# A minibinder on the GIN domain of a Spirosoma protein

The surface covered by this 63-residue minibinder consisted of a β-strand and the loops around it, near the C-terminus of the target chain. The target was a putative auto-transporter adhesin head GIN domain-containing protein from Spirosoma, possibly represented by just one domain. All structures and binding outcomes described here were predicted by computation, and none was measured.

Target sequence: MGLNKTHDMQKHTSLGTLILLLVTLVKGYGQATETRPIQSFNGIKTDGLVQVHLQQGEKESLKLVVKGIGLKDIITSVENNVLTVKTEGDYNGEEINVYVTYRQLKSIAVDGASKLFGKSTIKSKTLAIATSGAGDAFLTVDVDDLQIAMTGAGNLTIGGRAKSEKIVTTGPINGSLNKSGLITAK

Starting binder: MTEIIFSPNLSAIIEEDDDGNVKATIIQRGEVDPDFIESVYRQLQRILKDRPNVEITYEERPQ

Modelled complex:
Amino acid sequence: MGLNKTHDMQKHTSLGTLILLLVTLVKGYGQATETRPIQSFNGIKTDGLVQVHLQQGEKESLKLVVKGIGLKDIITSVENNVLTVKTEGDYNGEEINVYVTYRQLKSIAVDGASKLFGKSTIKSKTLAIATSGAGDAFLTVDVDDLQIAMTGAGNLTIGGRAKSEKIVTTGPINGSLNKSGLITAK
Amino acid sequence: MTEIIFSPNLSAIIEEDDDGNVKATIIQRGEVDPDFIESVYRQLQRILKDRPNVEITYEERPQ
């Protein structure tokens, strides 16, 4: 590092920096973990080659777990109450897992080649789910009104129940009406 | 109740009663290629094939 920087700049090789450097050096054999602060949200959008794991809880939180070699920009930002989780840059075999705790969800959008896994039943009056590209979502819901918009070739697997369901699709439906009256599209 | 919108001019409403019987109504609103309507009918048959009693009907409605 070209410092011309005096002793203040040269003291920034801290324990945190050493841990980050060590993780970078063994990226192909291990994993890096990062917790990020996020603002409150009630919608989520996923894009790029990322696996997102959703869980309901009392406080919103986000944790990244990245395995593999390469450089990726992983965007985790909240705008207009929508959390965006997406990857930018070249894919080099990285396995990117993002663990998100939400309080309530009203909207989910899955795009690119992202995968979204719900561990908790999503309870809401209205839930809107949009899939496009080759994205996949695996969710359980307990809602009054479920709205689904499907374009592209992704898979949407929804369990649970809805009092009413509206599906807008640009392609054929490859599912069946489940015991709860929901159509699982494929 | 499930509503599926295939295009602005073609949709279907799927209703299940308390006994598990299903009624699906194909709704045409304006001009639709008859082959597309037939495709929707076959898709509904496939989606509903495991239900005990299925009625699929067709309605034309104004735009």
């Amino acid at each position: 590092m070209g410092l011309n920087k005096t002793h203040d700049m040269q003291k920034h090789t801290s324990l945190g920096t050493l841990i980050l450097l060590l993780v970078t050096l063994v990226k192909g054999y291990g994993q890096a973990t990062e917790t990020r602060p996020i603002q409150s949200f009630n919608g989520i959008k996923t894009d790029g080659l990322v696996q997102v794991h959703l869980q309901q809880g009392e406080k919103e939180s986000l944790k990244l777990v990245v395995k593999g070699i390469g450089l990726k920009d992983i965007i985790t930002s909240v705008e207009n109450n929508v959390l965006t989780v997406k990857t930018e840059g070249d894919y080099n075999g990285e396995e990117i897992n993002v663990y998100v705790t939400y309080r309530q969800l009203k909207s989910i959008a899955v795009d690119g080649a992202s995968k979204l896994f719900g561990k908790s039943t999503i309870k809401s009056k209205t839930l809107a789910i949009a899939t496009s590209g080759a994205g996949d979502a695996f969710l359980t819901v307990d809602v009054d009104d479920l709205q689904i918009a499907m374009t592209g070739a992704g898979n949407l697997t929804i369990g649970g129940r809805a009092k009413s369901e509206k599906i807008v699709t640009t392609g054929p439906i490859n599912g069946s009406l489940n015991k709860s009256g929901l159509i699982t599209a494929k | 109740m499930t509503e599926i919108i295939f295009s602005p001019n073609l949709s279907a409403i799927i209703e299940e009663d308390d006994d598990g019987n299903v009624k699906a109504t194909i709704i045409q609103r304006g001009e639709v290629d008859p082959d597309f309507i037939e495709s929707v009918y076959r898709q509904l048959q496939r989606i509903l094939k495991d239900r005990p009693n299925v009625e699929i009907t067709y309605e034309e409605r104004p735009q």

The binder's first strand paired with the target's backbone from Lys163 to Thr169, while its first helix and a following loop lay against target Pro172 to Asn178. Each step was compared with the parent, the best design up to that point.

## The helix and the paired strand

The first step, E16A with I47D, scored below the parent. Binder Glu16, on the second strand, had made no steady target contact, whereas Ile47 in the helix had rested against target Ile173 and Ser176. The variant could not be placed confidently on the target. Burying a carboxylate beside a hydrocarbon side chain is costly, which made Asp47 the likelier cause, although it was not tested alone.

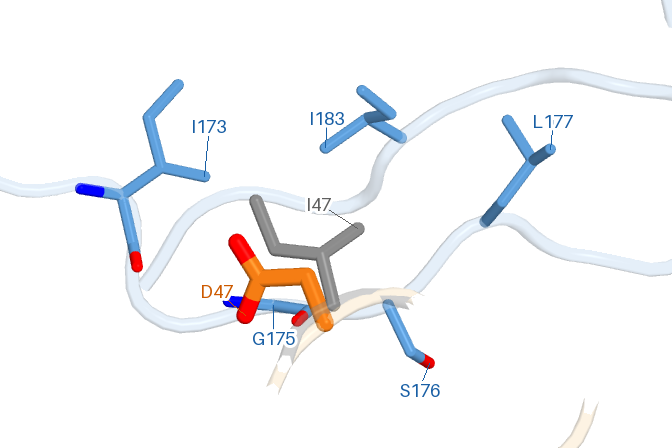
I47D laid onto the parent's pose near target Ile173, Ser176 and Leu177, with the old side chain gray, the new one orange and the target's residues blue. Throughout, dashed lines are the polar contacts of just the one model drawn; the text counts only contacts that most of the models share.

E3L with I5L was computed to be unfavorable. Binder Glu3 had formed backbone hydrogen bonds with target Glu165 and Ile167, and Ile5 had continued the ladder to Ile167 and Thr169 while its side chain touched Val168. Leucine offers the same backbone groups, yet no reliable binding mode emerged. The loss of Glu3's charge, or of Ile5's strand-favoring β-branch, may have mattered.

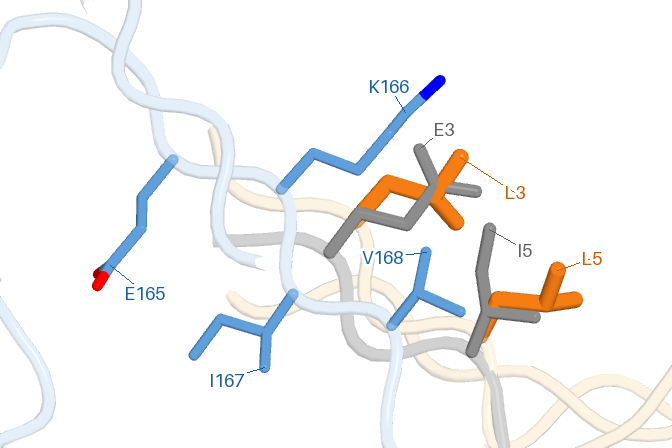
E3L and I5L on the parent's pose, beside target Glu165, Lys166, Ile167 and Val168.

Combining I4V and L48F gave a design that scored below the parent. Binder Ile4 had nestled among target Ile167, Ile173 and Ile183, and Leu48 in the helix had met Leu177. Both replacements were hydrophobic, but the complex became uncertain, suggesting that size and shape counted at one or both sites.

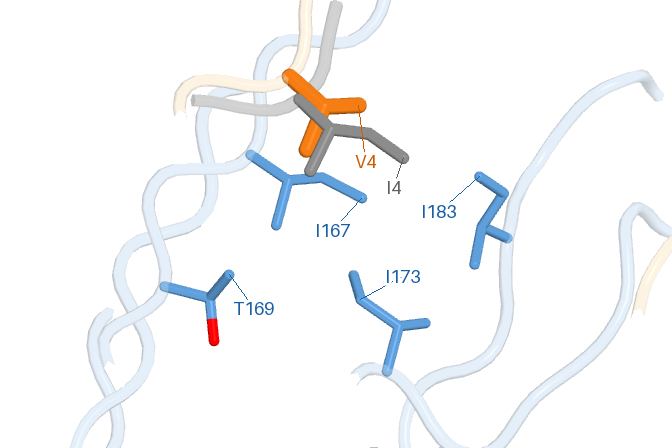
I4V on the parent's pose, with target Ile167, Thr169, Ile173 and Ile183.

E3R with R46I was also computed to be unfavorable. Binder Arg46 had donated a hydrogen bond to the backbone of target Ile173, which an isoleucine side chain cannot do, and Arg3 reversed a charge near target Lys166. Either could have explained the lack of a dependable pose.

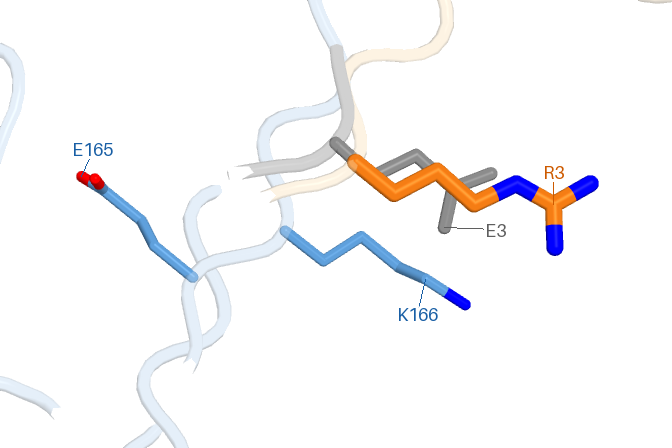
E3R on the parent's pose, next to target Glu165 and Lys166.

## The strand beside Thr169

F6Y scored far above the parent and was carried forward. Binder Phe6 had only grazed target Thr169, whereas Tyr6 settled against it. In the helix, binder Gln43 exchanged its hydrogen bond to the backbone of target Ile173 for packing against that residue. The added hydroxyl had no identified hydrogen-bond partner on the target, so better seating of the ring was a plausible, if incomplete, explanation.

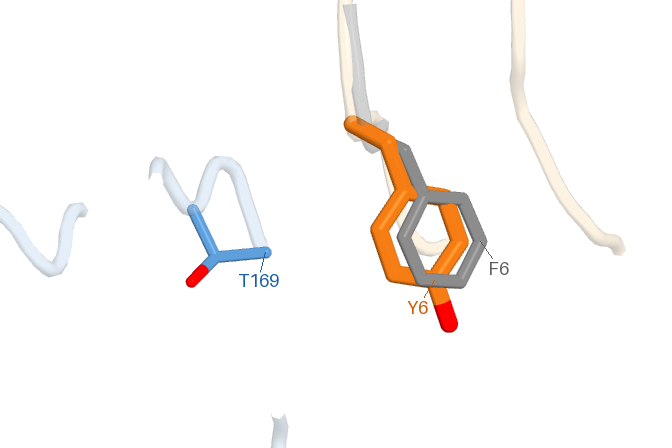
F6Y beside target Thr169.

Y6L was computed to be strongly unfavorable. The ring that had leaned on target Thr169 gave way to a shorter, branched side chain, and the binder no longer had a well-defined position. Hydrophobicity alone apparently could not replace a flat aromatic face.

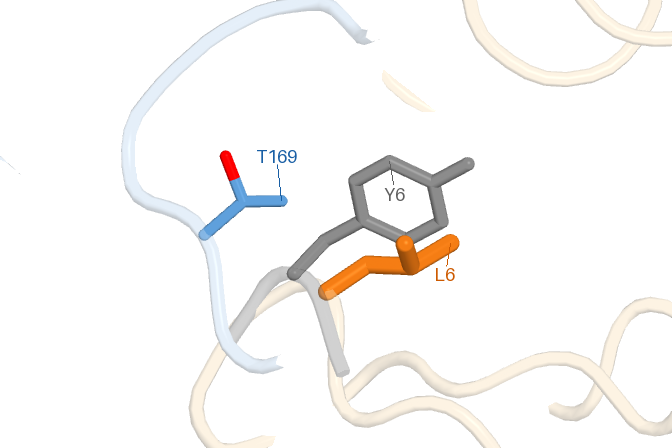
Y6L on the parent's pose, beside target Thr169.

## The strand beside Ile183, and positions outside the interface

T2I with F36K scored above the parent, and both substitutions were kept. Binder Thr2 had hydrogen-bonded to target Glu165 and the backbone of Gly181 while touching Glu165 and Ile183. Ile2 gave up the hydrogen bonds but retained the packing, and binder Val22 lost contact with target Leu177. Helix position 36 had no steady target contact as either residue. A larger nonpolar group may have suited Ile183, or Lys36 may have helped the binder's own fold; the step did not separate them.

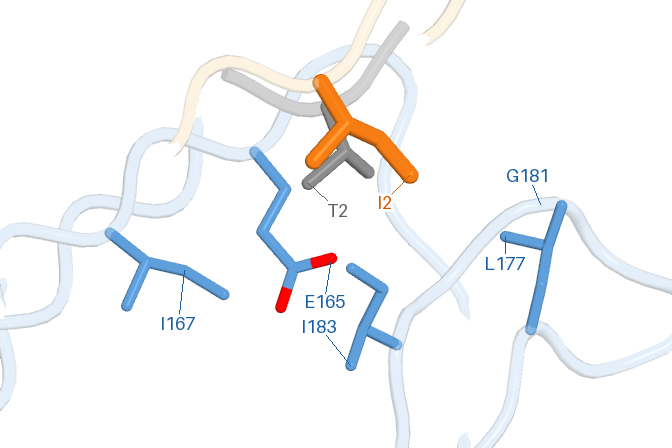
T2I among target Glu165, Ile167, Leu177, Gly181 and Ile183.

E15R with I37V was computed to be favorable and became the new parent. Neither binder position, one on the second strand and one in the helix, touched the target steadily before or after, and binder Gln43 lost its packing against target Ile173. The contacts did not explain the gain.

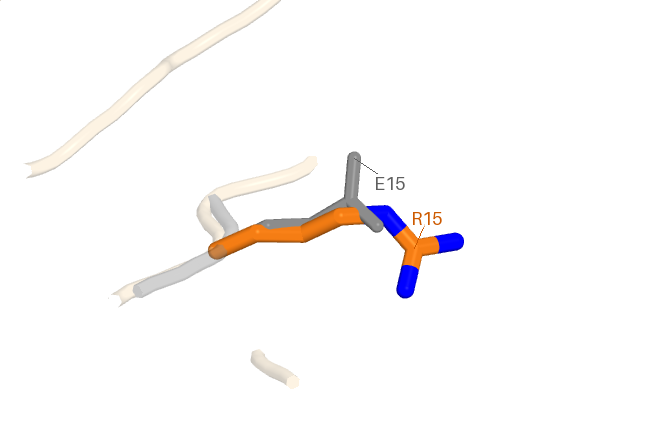
E15R, with no target residue close enough to be drawn.

## Along the strand pairing

The next step, Y6F with R29K, scored below the parent. Binder Phe6 maintained the contact with target Thr169 this time, loop position 29 stayed clear of the target, and binder Glu3 gained a contact with target Lys166. The result agreed with the earlier preference for tyrosine, although the contacts gave no clear reason and Lys29 could have contributed.

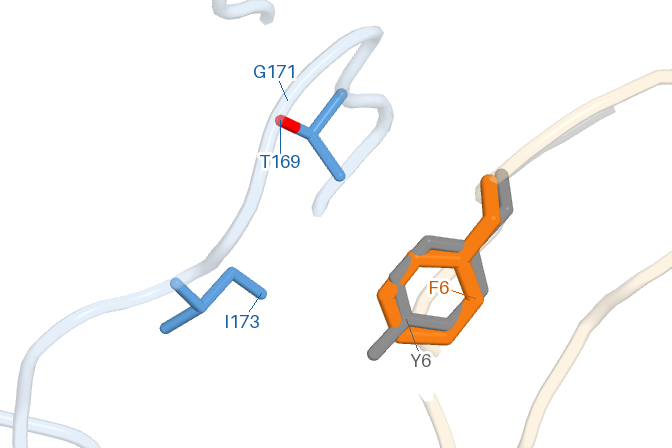
Y6F near target Thr169, Gly171 and Ile173.

M1I with I5N was computed to be highly unfavorable. Binder Met1 had begun the pairing with backbone hydrogen bonds to target Lys163 and Glu165, and Ile5 had covered Val168. The variant yielded no trustworthy complex. Asparagine is polar and a poor strand former, so it may have undermined both packing and pairing, but its effect could not be separated from that of Ile1.

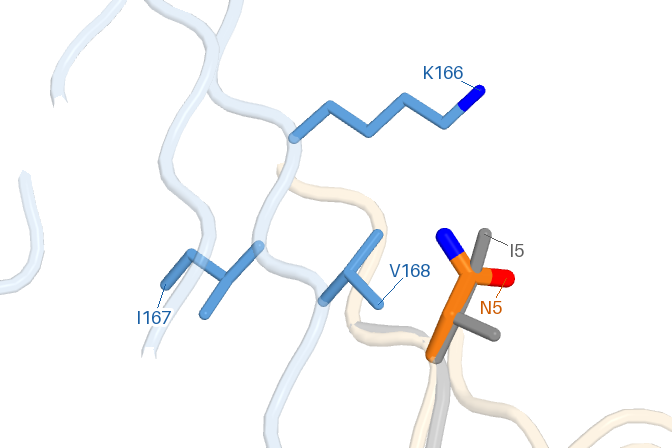
I5N on the parent's pose, opposite target Lys166, Ile167 and Val168.

With I4A and I5M, the design scored below the parent. Binder Ala4 scarcely reached target Ile167 and Ile173, against which Ile4 had fitted. Met5 preserved the backbone hydrogen bonds to Ile167 and Thr169 but lost the contact with Val168. The pairing thus survived while the packing on both faces of the strand thinned, a likely source of the decline.

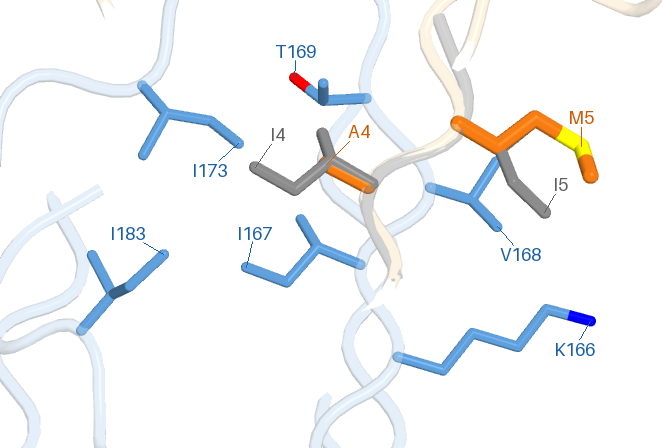
I4A and I5M, with target Ile167, Val168, Thr169, Ile173 and Ile183.

On its own, E3F scored far below the parent. Binder Glu3's steady contacts had been backbone hydrogen bonds to target Glu165 and Ile167, yet changing only its side chain left the pose unresolved. Like leucine and arginine before it, phenylalanine removed a negative charge near target Lys166. An electrostatic role was therefore plausible, although no salt bridge had been identified.

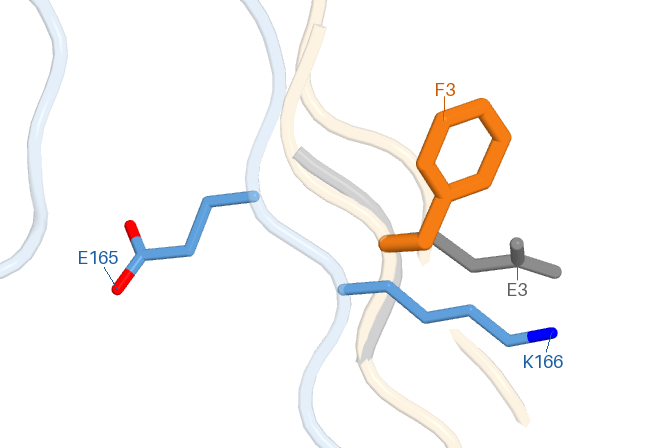
E3F on the parent's pose, by target Glu165 and Lys166.

## The target loop from Pro172 to Asn178

Y6I with Q43L was computed to be strongly unfavorable. Binder Tyr6 had lain against target Thr169. In this parent, Gln43 touched target Pro172 and again hydrogen-bonded to the backbone of Ile173. The substitutions removed both the ring and the amide, and either loss might have accounted for the absence of a convincing complex.

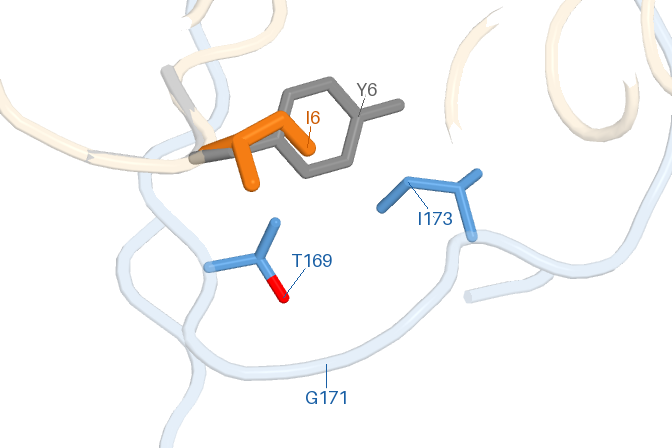
Y6I on the parent's pose, near target Thr169, Gly171 and Ile173.

Q43R alone scored far below the parent. Arginine can also donate hydrogen bonds, but it is longer and charged, and the variant found no secure placement. The site beside target Pro172 and Ile173 appeared to favor a neutral amide with glutamine's reach.

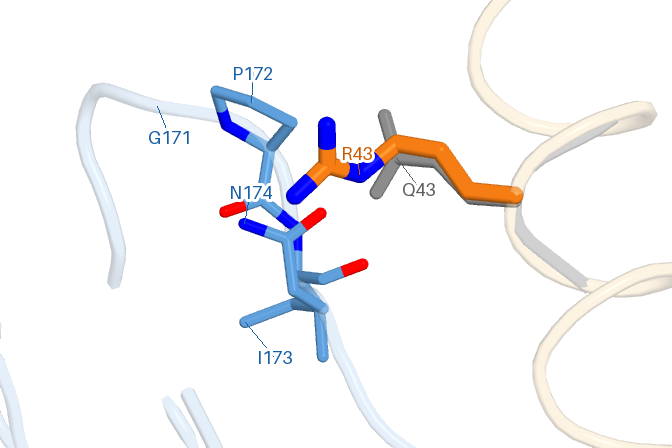
Q43R on the parent's pose, beside target Gly171, Pro172, Ile173 and Asn174.

R51Y scored about level with the parent and was not adopted. Binder Arg51, in the loop after the helix, had lain against target Leu177 and hydrogen-bonded to the backbones of Leu177 and Asn178. Tyr51 retained the packing and the bond to Asn178, while binder Ile47 lost contact with target Ser176. A large side chain with a polar tip seemed sufficient, whether charged or not.

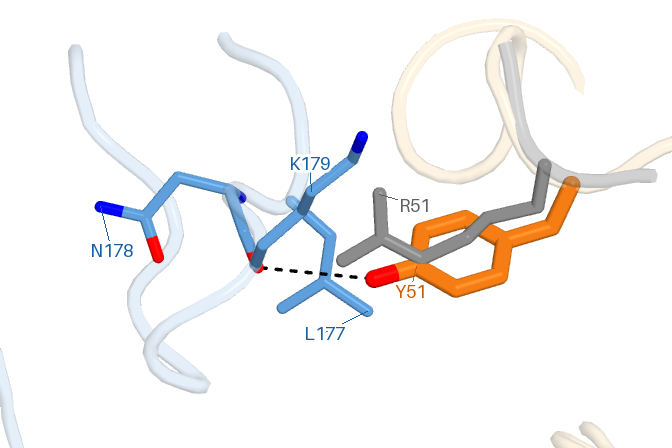
R51Y next to target Leu177, Asn178 and Lys179.

## The strand around Lys166 and Val168

M1Y with E3W was computed to be very unfavorable. Binder Met1 and Glu3 had paired with the backbone of target Lys163, Glu165 and Ile167, but with aromatic rings at both positions the arrangement became uncertain. This fitted the other replacements of Glu3 and left the effect of Tyr1 unknown.

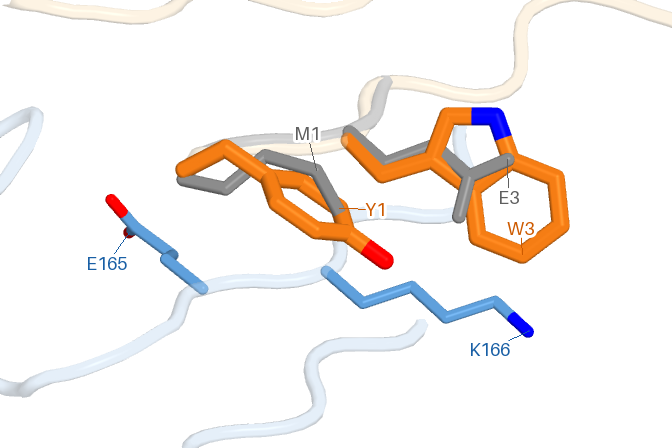
E3W and M1Y on the parent's pose, with target Glu165 and Lys166.

I5R with Q43N scored far below the parent. Arg5 put a charged side chain where binder Ile5 had met target Val168. Asn43 kept an amide but was one carbon shorter, perhaps too short to reach the backbone of target Ile173. No credible pose remained to distinguish these explanations.

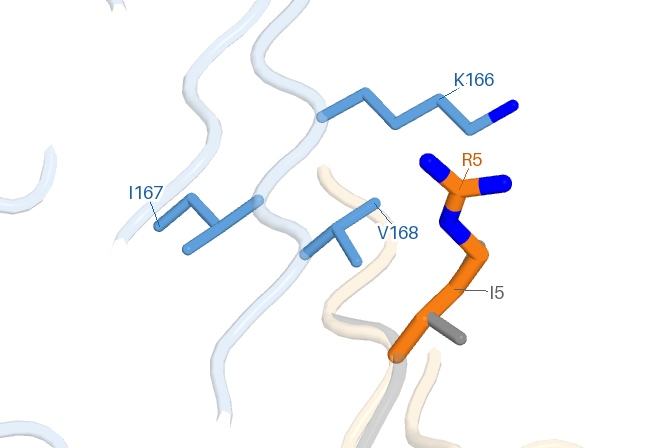
I5R on the parent's pose, opposite target Lys166, Ile167 and Val168.

## The whole interface

The best design was the parent established by E15R and I37V, which also carried F6Y, T2I and F36K. It scored far above the starting binder, and its interface was predicted with confidence.

Final binder: MIEIIYSPNLSAIIREDDDGNVKATIIQRGEVDPDKVESVYRQLQRILKDRPNVEITYEERPQ

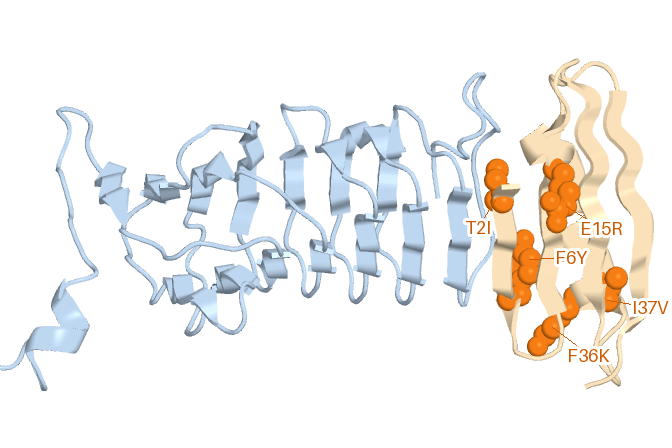
The final complex, with the target pale blue, the binder pale orange and the side chains that differ from the start as orange spheres.

The predictions favored a binder strand whose positions 1, 3 and 5 paired with the target's backbone from Lys163 to Thr169. Its nonpolar contacts came from binder Ile2 against target Glu165 and Ile183, Ile4 against Ile167 and Ile173, and Ile5 against Val168. Single substitutions gave the firmest evidence, supporting glutamate at binder position 3, tyrosine at 6 beside target Thr169, and glutamine at 43 beside target Pro172 and Ile173. Binder Ile47 and Leu48 supplied aliphatic cover for target Ile173, Ser176, Leu177 and Ile183, and position 51 accepted arginine or tyrosine against Leu177 and Asn178.

The predictions disfavored phenylalanine at binder position 3, leucine at 6 and arginine at 43. Paired substitutions argued, less directly, against any other loss of the charge at 3, the ring at 6 or the glutamine at 43, and against shrinking Ile4, replacing Ile5, putting an acid at 47 or enlarging Leu48.